Interviewer: The target is CheW, an adaptor protein in bacterial chemotaxis, here from Treponema and possibly just one domain of it: MENYLTFTVDETTYAINVNSVLEVLNMTKPTAVPCALSYIEGLIYSRGQGITVVNLRRRFELDEHEVDKKTKIIVVEVHTRRLNPDGSEIENIILYGLVADSVQDVIQIYEEERIDDAECSIPKEFISYTLKHDGKPLFILDFKKMFEEHAKLSSSTIQNL
The starting design is a minibinder of 82 residues: GLSKKELENKEKKKAIEKELLKVGEEMAKEVRKKKGLSEKEFEENLEKAKGVATWVNQEYFGLATEEEMKKLLRILLKKILN

Predicted complex (target, then binder):
């Protein structure tokens, strides 16, 4: 049995294992930072941490959505490994703030069957697995795959300063 | 991750984080003093300074030196802090 936070983007329901979720925040305007990736909105701040805000609609190449009272930022902790130029590896923990159209509920899934053939509008590589709940698919996101380009940052920003 | 090198990187990253947080705090205090900011305004700036400091370390550890990260942090905070 595991708990999942469900949320929507463009009327599709996604879920995150709550173990990865640190908090859910109301939408606030991110501070712009130097980044070439179009889906990175900037930074927000919580509990002394800088959180990298991700526009999920833009990451999924969906139409923009006007921010409203249902818009939430889901803060997730993503563990990555980065290869340094000297060949060593670094564990990197990145706090992403996922901009969602709405956050629905925390649900418990007991021995629910995974399904393999649900249709989804986003690339399958961004989906870790799919669950069936109340006759509907829930898509579990693969954050490492979704943010792979960001996790492989170059030093170019530093060099241009 | 078990290697001696990986453990050294983890400890070095933590040490650099402390140094960047010090720079962020110092800059927030300087802005408060120069502009006569209220306690609330200072606390908002301090939150931002800490957030940018941890973000700089997250983004650039292993890619930039500690001094390069401090320079970037100061540049960003001059734009961000009120």
């Amino acid at each position: 049995m595991e708990n999942y936070l469900t949320f929507t983007v463009d009327e599709t329901t996604y879920a995150i294992n709550v173990n990865s979720v640190l908090e859910v925040l109301n939408m606030t305007k991110p501070t712009a930072v130097p980044c070439a990736l179009s889906y990175i909105e900037g930074l927000i701040y919580s509990r002394g941490q800088g959180i990298t805000v991700v526009n999920l609609r833009r990451r999924f190449e969906l139409d923009e959505h006007e921010v409203d009272k249902k818009t939430k930022i889901i803060v997730v902790e993503v563990h990555t490994r980065r290869l340094n130029p000297d060949g060593s590896e670094i564990e990197n923990i990145i706090l992403y703030g996922l901009v969602a159209d709405s956050v629905q509920d925390v649900i418990q899934i007991y021995e629910e069957e995974r399904i393999d053939d649900a249709e989804c509008s986003i690339p399958k590589e961004f989906i870790s697995y799919t669950l069936k709940h109340d006759g509907k698919p829930l898509f579990i996101l693969d954050f490492k795959k979704m943010f792979e380009e960001h996790a492989k940052l170059s030093s170019s920003t530093i060099q241009n300063l | 991750g078990l290697s001696k090198k990986e453990l050294e990187n983890k400890e070095k990253k933590k040490a650099i984080e402390k140094e960047l947080l010090k720079v962020g705090e110092e800059m927030a205090k300087e802005v408060r003093k120069k502009k006569g900011l209220s306690e609330k305004e200072f606390e908002e700036n301090l939150e931002k300074a800490k957030g940018v400091a941890t973000w700089v370390n997250q983004e650039y550890f292993g890619l930039a030196t500690e001094e390069e990260m401090k320079k970037l942090l100061r540049i960003l905070l001059k734009k961000i802090l009120n």
How does it sit on the target?

Designer: It is three helices, and helix 2 is at the center. Its Trp55 rests against the target's Val33 and Leu43, Gly51 runs backbone to backbone with the target's Gly50, and Glu59 hydrogen-bonds to the target's His150. Helix 1 brings polar contacts, such as Glu6 with the target's Arg81. After helix 2, Phe61 and Leu63 lie in a loop near the target's Arg82, and helix 3 adds greasy contacts at the edge, near the target's Thr31, Pro34, Ile158 and Leu161. All of this is computed: the structures and the verdicts on binding both come from a model, and nothing here is measured.

Interviewer: Trial 1 puts serine in place of Trp55, in the middle of helix 2. What happens?

Designer: Predicted affinity decreases sharply, so the starting design stays the current lead. Trp55 covers the target's Val33 and Leu43. Serine reaches neither, and settles for the target's Gly50, with a hydrogen bond to its backbone. The likely reason is size: a small polar side chain can't cover a greasy patch that a large aromatic one does.

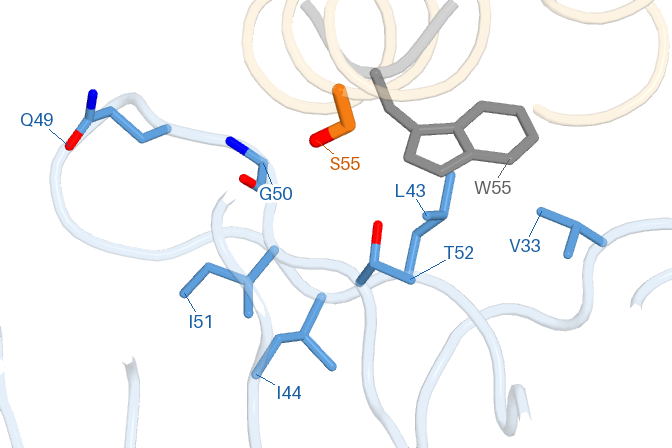
Serine (orange) in place of Trp55 (gray), near Val33, Leu43 and Gly50 of the target (blue). Each close-up shows one of several predicted models, with close polar atoms joined by dashes; the discussion ignores those that don't recur across predictions.

Interviewer: Trial 2 goes to helix 1, with arginine in place of Glu6. Does reversing the charge matter?

Designer: The model sees practically no difference, and the change isn't kept. Glu6 forms a salt bridge with the target's Arg81, but it also sits near the target's Glu89, a like charge. Arginine gives up the salt bridge and only grazes the target's Glu91. Perhaps the salt bridge is worth little here, being offset by that neighboring acid.

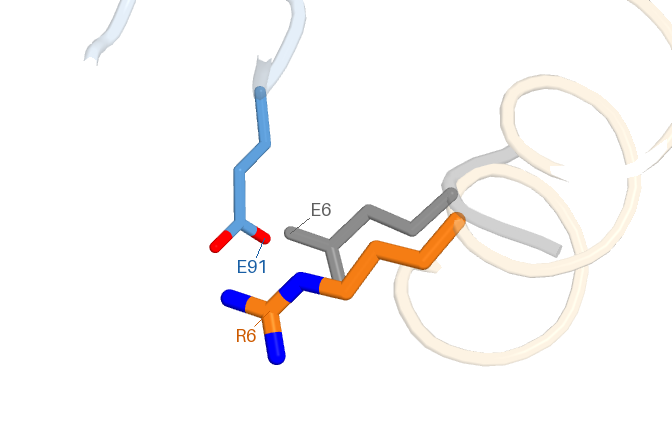
Arginine in place of Glu6, with the old binder laid onto the new pose, near the target's Glu91.

Interviewer: Trial 3 is further along helix 1: tyrosine in place of Lys13.

Designer: Binding is predicted to be about as likely as before, so the current lead stands. Lys13 hydrogen-bonds to the target's Asn92, while tyrosine just brushes that residue. The whole pose also shifts, and contacts elsewhere come and go: Trp55 gains the target's Gly50, and Glu6 loses Arg81. With so much moving, the contacts don't say what tyrosine itself is worth.

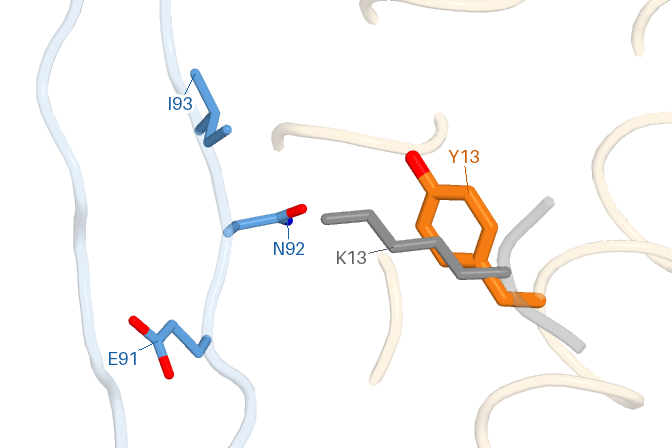
Tyrosine in place of Lys13, near the target's Glu91, Asn92 and Ile93.

Interviewer: Trial 4 is in the loop after helix 2, where tryptophan takes the place of Leu63.

Designer: It comes out level, and leucine stays. Leu63 lies against the target's Arg82 and Pro85. Tryptophan keeps Pro85, leaves Arg82, and reaches the target's Ser154 and Ser155 instead. My inference is that a bigger surface gains little when its new neighbors are small and polar.

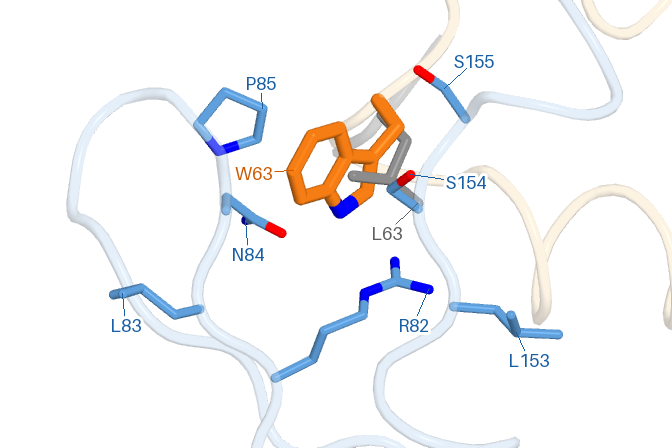
Tryptophan in place of Leu63, near the target's Arg82, Pro85, Ser154 and Ser155.

Interviewer: Trial 5 puts methionine in place of Lys71, on helix 3.

Designer: Predicted affinity holds steady, and the change is dropped. Lys71 has only a glancing contact with the target's Leu161, and methionine has no lasting one. A residue that does so little at the interface probably has little to lose. Some polar contacts of helices 1 and 2 rearrange, with no visible effect on the verdict.

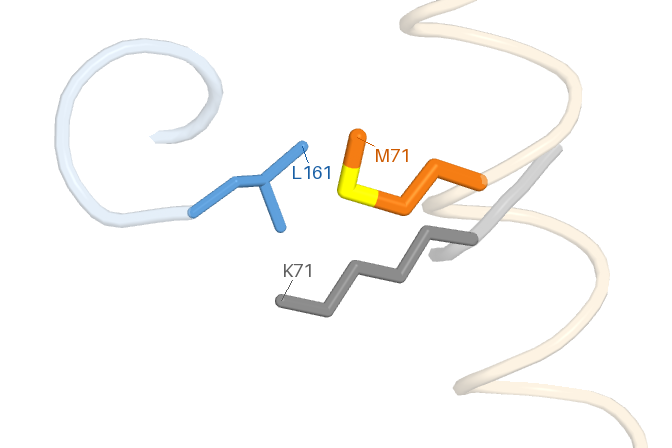
Methionine in place of Lys71, near the target's Leu161.

Interviewer: In trial 6, glutamate stands in place of Ile75, also on helix 3. That swaps a greasy side chain for a charged one.

Designer: Even so, the model rates the two about equal, and isoleucine remains. Ile75 touches the target's Leu161, and glutamate loses that contact without finding another. That single contact, out at the edge, seems to count for little in the prediction.

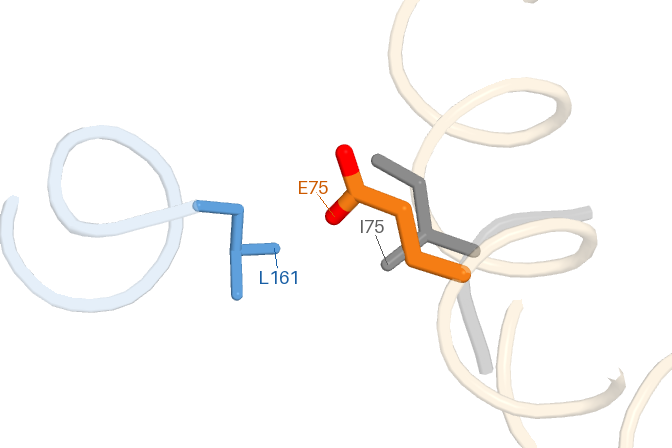
Glutamate in place of Ile75, near the target's Leu161.

Interviewer: Trial 7 returns to the loop, with asparagine in place of Phe61.

Designer: No real change is predicted, so Phe61 stays. Its backbone hydrogen-bonds to the target's Arg82, and its ring lies against the target's Ile90. Asparagine keeps the first, since that bond belongs to the backbone, and loses the second. Phenylalanine's ring, then, appears to earn little at this spot.

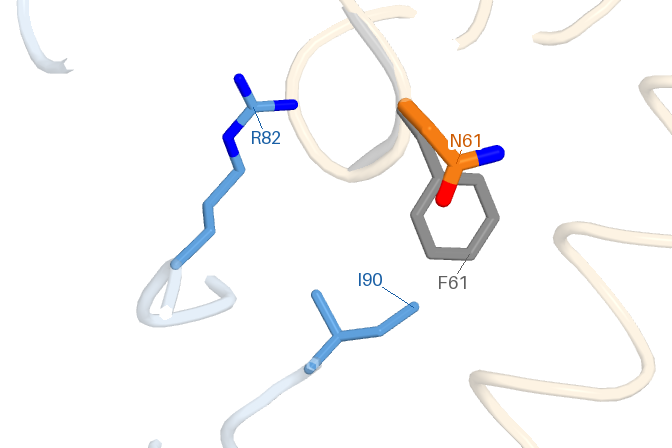
Asparagine in place of Phe61, near the target's Arg82 and Ile90.

Interviewer: Trial 8 has histidine in place of Glu68, on helix 3.

Designer: It neither helps nor hurts, by the model, and isn't carried forward. Glu68 and histidine both rest against the target's Ile158. The contact that matters at this position survives the swap, which fits the flat result.

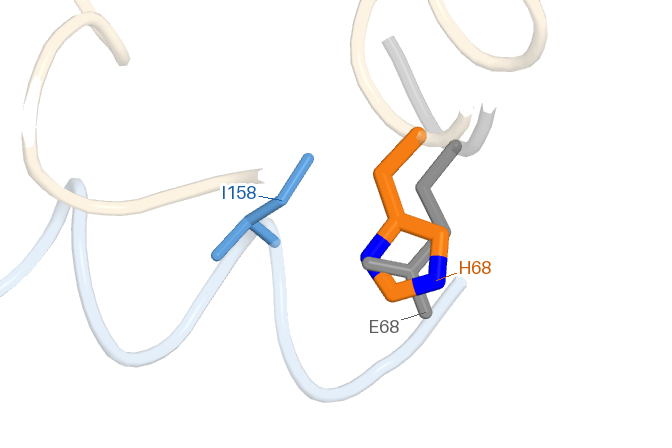
Histidine in place of Glu68, near the target's Ile158.

Interviewer: Trial 9 is near the end of helix 3: serine in place of Ile80.

Designer: This design is less likely to bind, by the model, and the current lead stays. Ile80 covers part of the target's Thr31, which serine hardly meets. Nearby, Leu76 also loses the target's Pro34. The likely cause is lost greasy surface at this end of the helix, though the prediction can't divide the blame between the two residues.

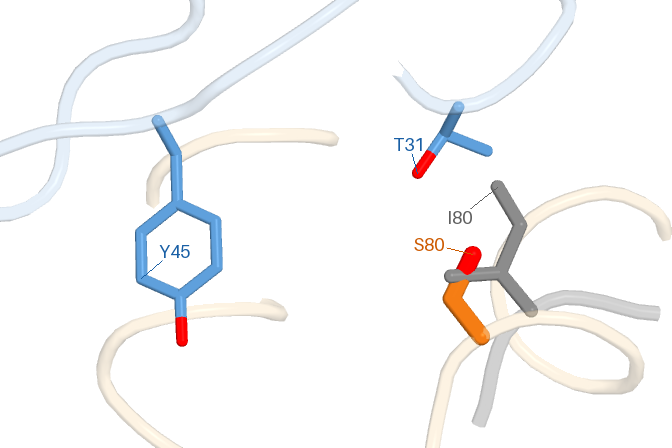
Serine in place of Ile80, near the target's Thr31 and Tyr45.

Interviewer: Trial 10 puts lysine in place of Gly51, on helix 2.

Designer: It is expected to hurt, and badly; glycine stays. Gly51 has no side chain, and its backbone bonds directly to that of the target's Gly50. With lysine, that bond is gone, the side chain lies against the target's Tyr45, and the whole pose shifts. Bulk is the probable culprit, because a long side chain needs room where the two backbones meet closely.

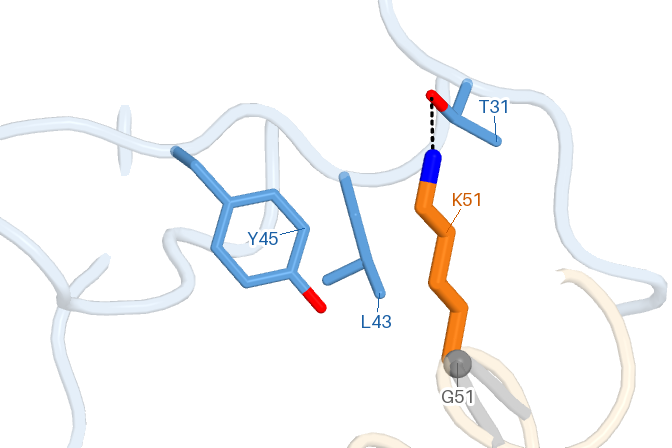
Lysine in place of Gly51, with the old binder laid onto the new pose, near the target's Thr31, Leu43 and Tyr45.

Interviewer: Trial 11 puts phenylalanine in place of Glu59, one turn along helix 2 from Trp55.

Designer: Predicted affinity increases clearly, and this design becomes the current lead. Glu59 offers a hydrogen bond to the target's His150. Phenylalanine exchanges it for broad contact with the target's Cys35, Ile40, Thr52 and His150. Trp55 also gains the target's Gly50 and Ile51. The pocket is mostly greasy, so an aromatic ring plausibly suits it better than a charge.

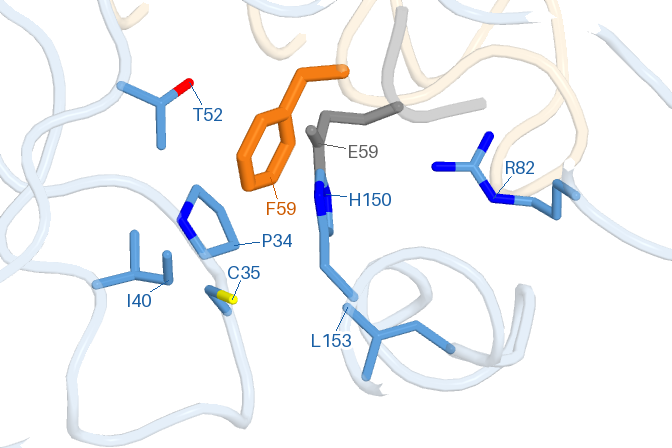
Phenylalanine in place of Glu59, near the target's Cys35, Ile40, Thr52 and His150.

Interviewer: So Phe59 is now in place. Trial 12 goes back to the loop, with tryptophan in place of Phe61.

Designer: It is more likely to bind, by the model, and takes over as the current lead, now carrying both Phe59 and Trp61. The backbone bond to the target's Arg82 remains. The side chain leaves Ile90 for the target's Pro85 and hydrogen-bonds to the target's Asn84. Nearby, Asn9 picks up the target's Asn84 and Asp86. Tryptophan can offer both a wide ring and a polar group, which may be why it does more here than phenylalanine.

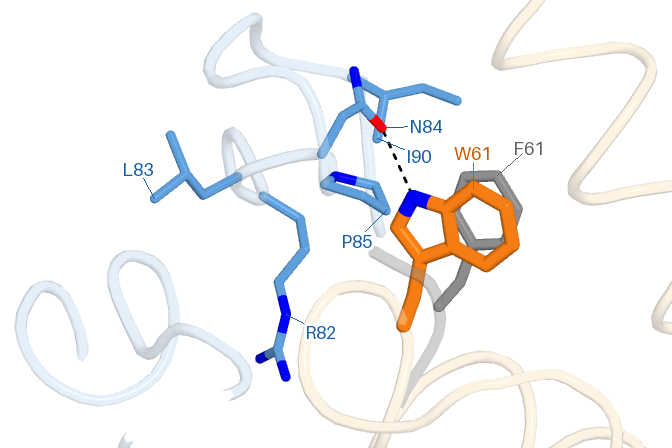
Tryptophan in place of Phe61, near the target's Arg82, Asn84, Pro85 and Ile90.

Interviewer: Trial 13 revisits helix 1, with aspartate in place of Glu6. The charge is the same, on a shorter side chain.

Designer: The verdict hardly moves, and Glu6 stays. Glutamate holds its salt bridge with the target's Arg81; aspartate loses it and only skims the target's Glu89. The shorter reach probably explains the lost bridge. As with arginine here, losing it costs nothing noticeable in the prediction.

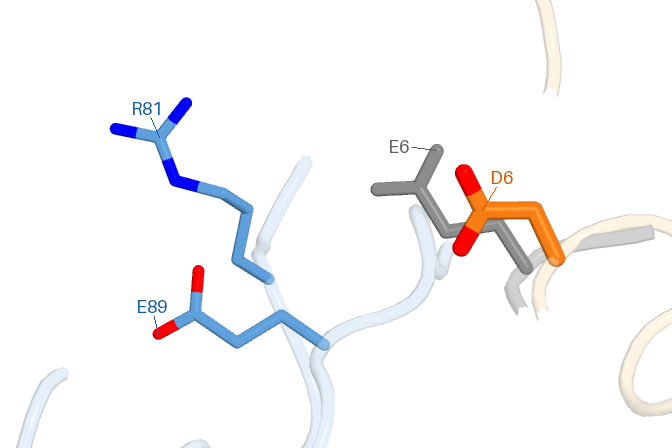
Aspartate in place of Glu6, near the target's Arg81 and Glu89.

Interviewer: Trial 14 tests valine in place of Phe59. It is still greasy, but much smaller.

Designer: Predicted affinity decreases, and Phe59 is retained. Phenylalanine touches the target's Val33, Cys35, Ile40, Thr52 and His150. Valine keeps only the backbone bond to the target's Arg82. Being greasy doesn't seem to be enough; the side chain also has to be large enough to reach the pocket walls.

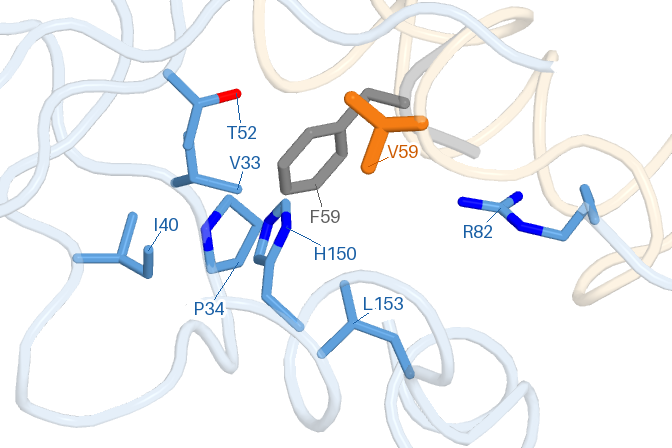
Valine in place of Phe59, near the target's Val33, Ile40, Thr52, Arg82 and His150.

Interviewer: Trial 15 puts leucine in place of Trp55, a milder swap than serine.

Designer: It is expected to hurt a great deal all the same, and tryptophan stays. Leucine still touches the target's Leu43, Gly50 and Ile51, but it loses Val33 and the hydrogen bond to Thr52. The pose shifts too, and Asn9 loses the target's Asn84 and Asp86. Leucine has neither tryptophan's breadth nor its polar group, which likely accounts for part of the drop.

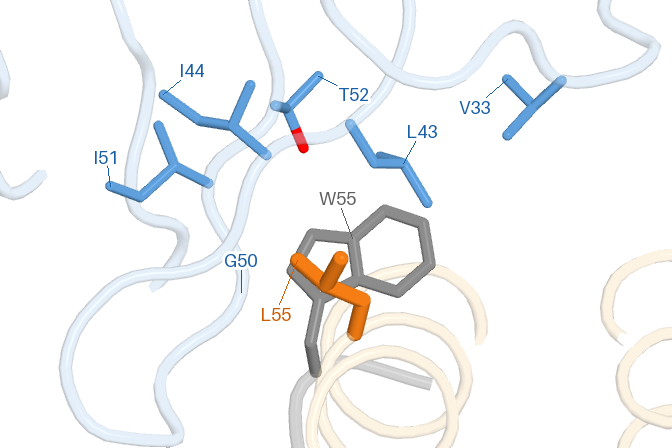
Leucine in place of Trp55, near the target's Val33, Leu43, Gly50, Ile51 and Thr52.

Interviewer: Trial 16 puts glutamine in place of Phe59.

Designer: The model marks it far less likely to bind, and the current lead keeps Phe59. Glutamine hydrogen-bonds to the target's Thr52, but the contacts with Val33, Cys35, Ile40 and His150 disappear. One polar bond probably can't repay the loss of so much greasy contact.

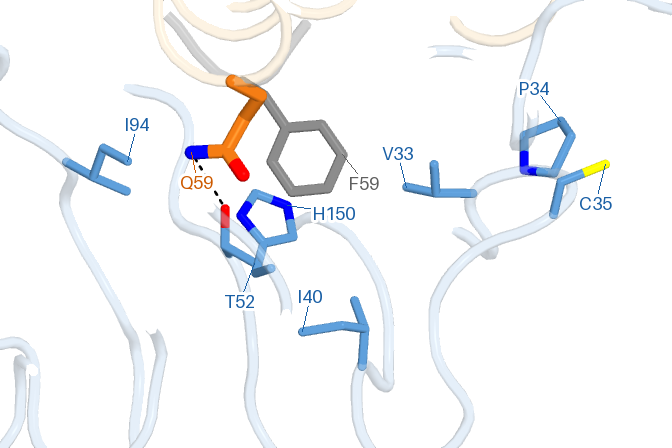
Glutamine in place of Phe59, near the target's Val33, Cys35, Ile40, Thr52 and His150.

Interviewer: Which design finishes as the best?

Designer: The one from trial 12, with phenylalanine in place of Glu59 and tryptophan in place of Phe61. Its predicted binding is far better than the starting design's, and the model is confident of its interface. The sequence is: GLSKKELENKEKKKAIEKELLKVGEEMAKEVRKKKGLSEKEFEENLEKAKGVATWVNQFYWGLATEEEMKKLLRILLKKILN

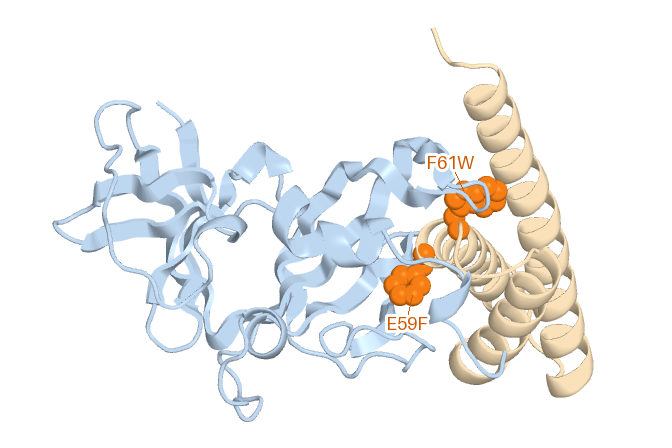
The whole complex, with the target in pale blue, the binder in pale orange, and Phe59 and Trp61 as orange spheres.

Interviewer: What does this target want from a binder?

Designer: The predictions favor large aromatic side chains at the center of helix 2. Position 55 wants tryptophan, as both serine and leucine fall far behind. Position 59 wants phenylalanine: glutamate, valine and glutamine all rank lower, so the side chain needs to be both greasy and large. At position 51, keep glycine where the backbones meet; lysine is the only alternative tried, so the case against other side chains is an inference from size.

In the loop, tryptophan at position 61 is favored, but it is tested only with Phe59 already present. Near the end of helix 3, a greasy residue at position 80 looks useful, on the evidence of one serine swap.

Positions 6, 13, 63, 68, 71 and 75 tolerate the changes tried, so they seem poor places to look for large gains. Above all, avoid small or polar side chains at 55 and 59, and don't count on a single new hydrogen bond to make up for lost greasy contact. Whether any of these designs really binds is still unknown.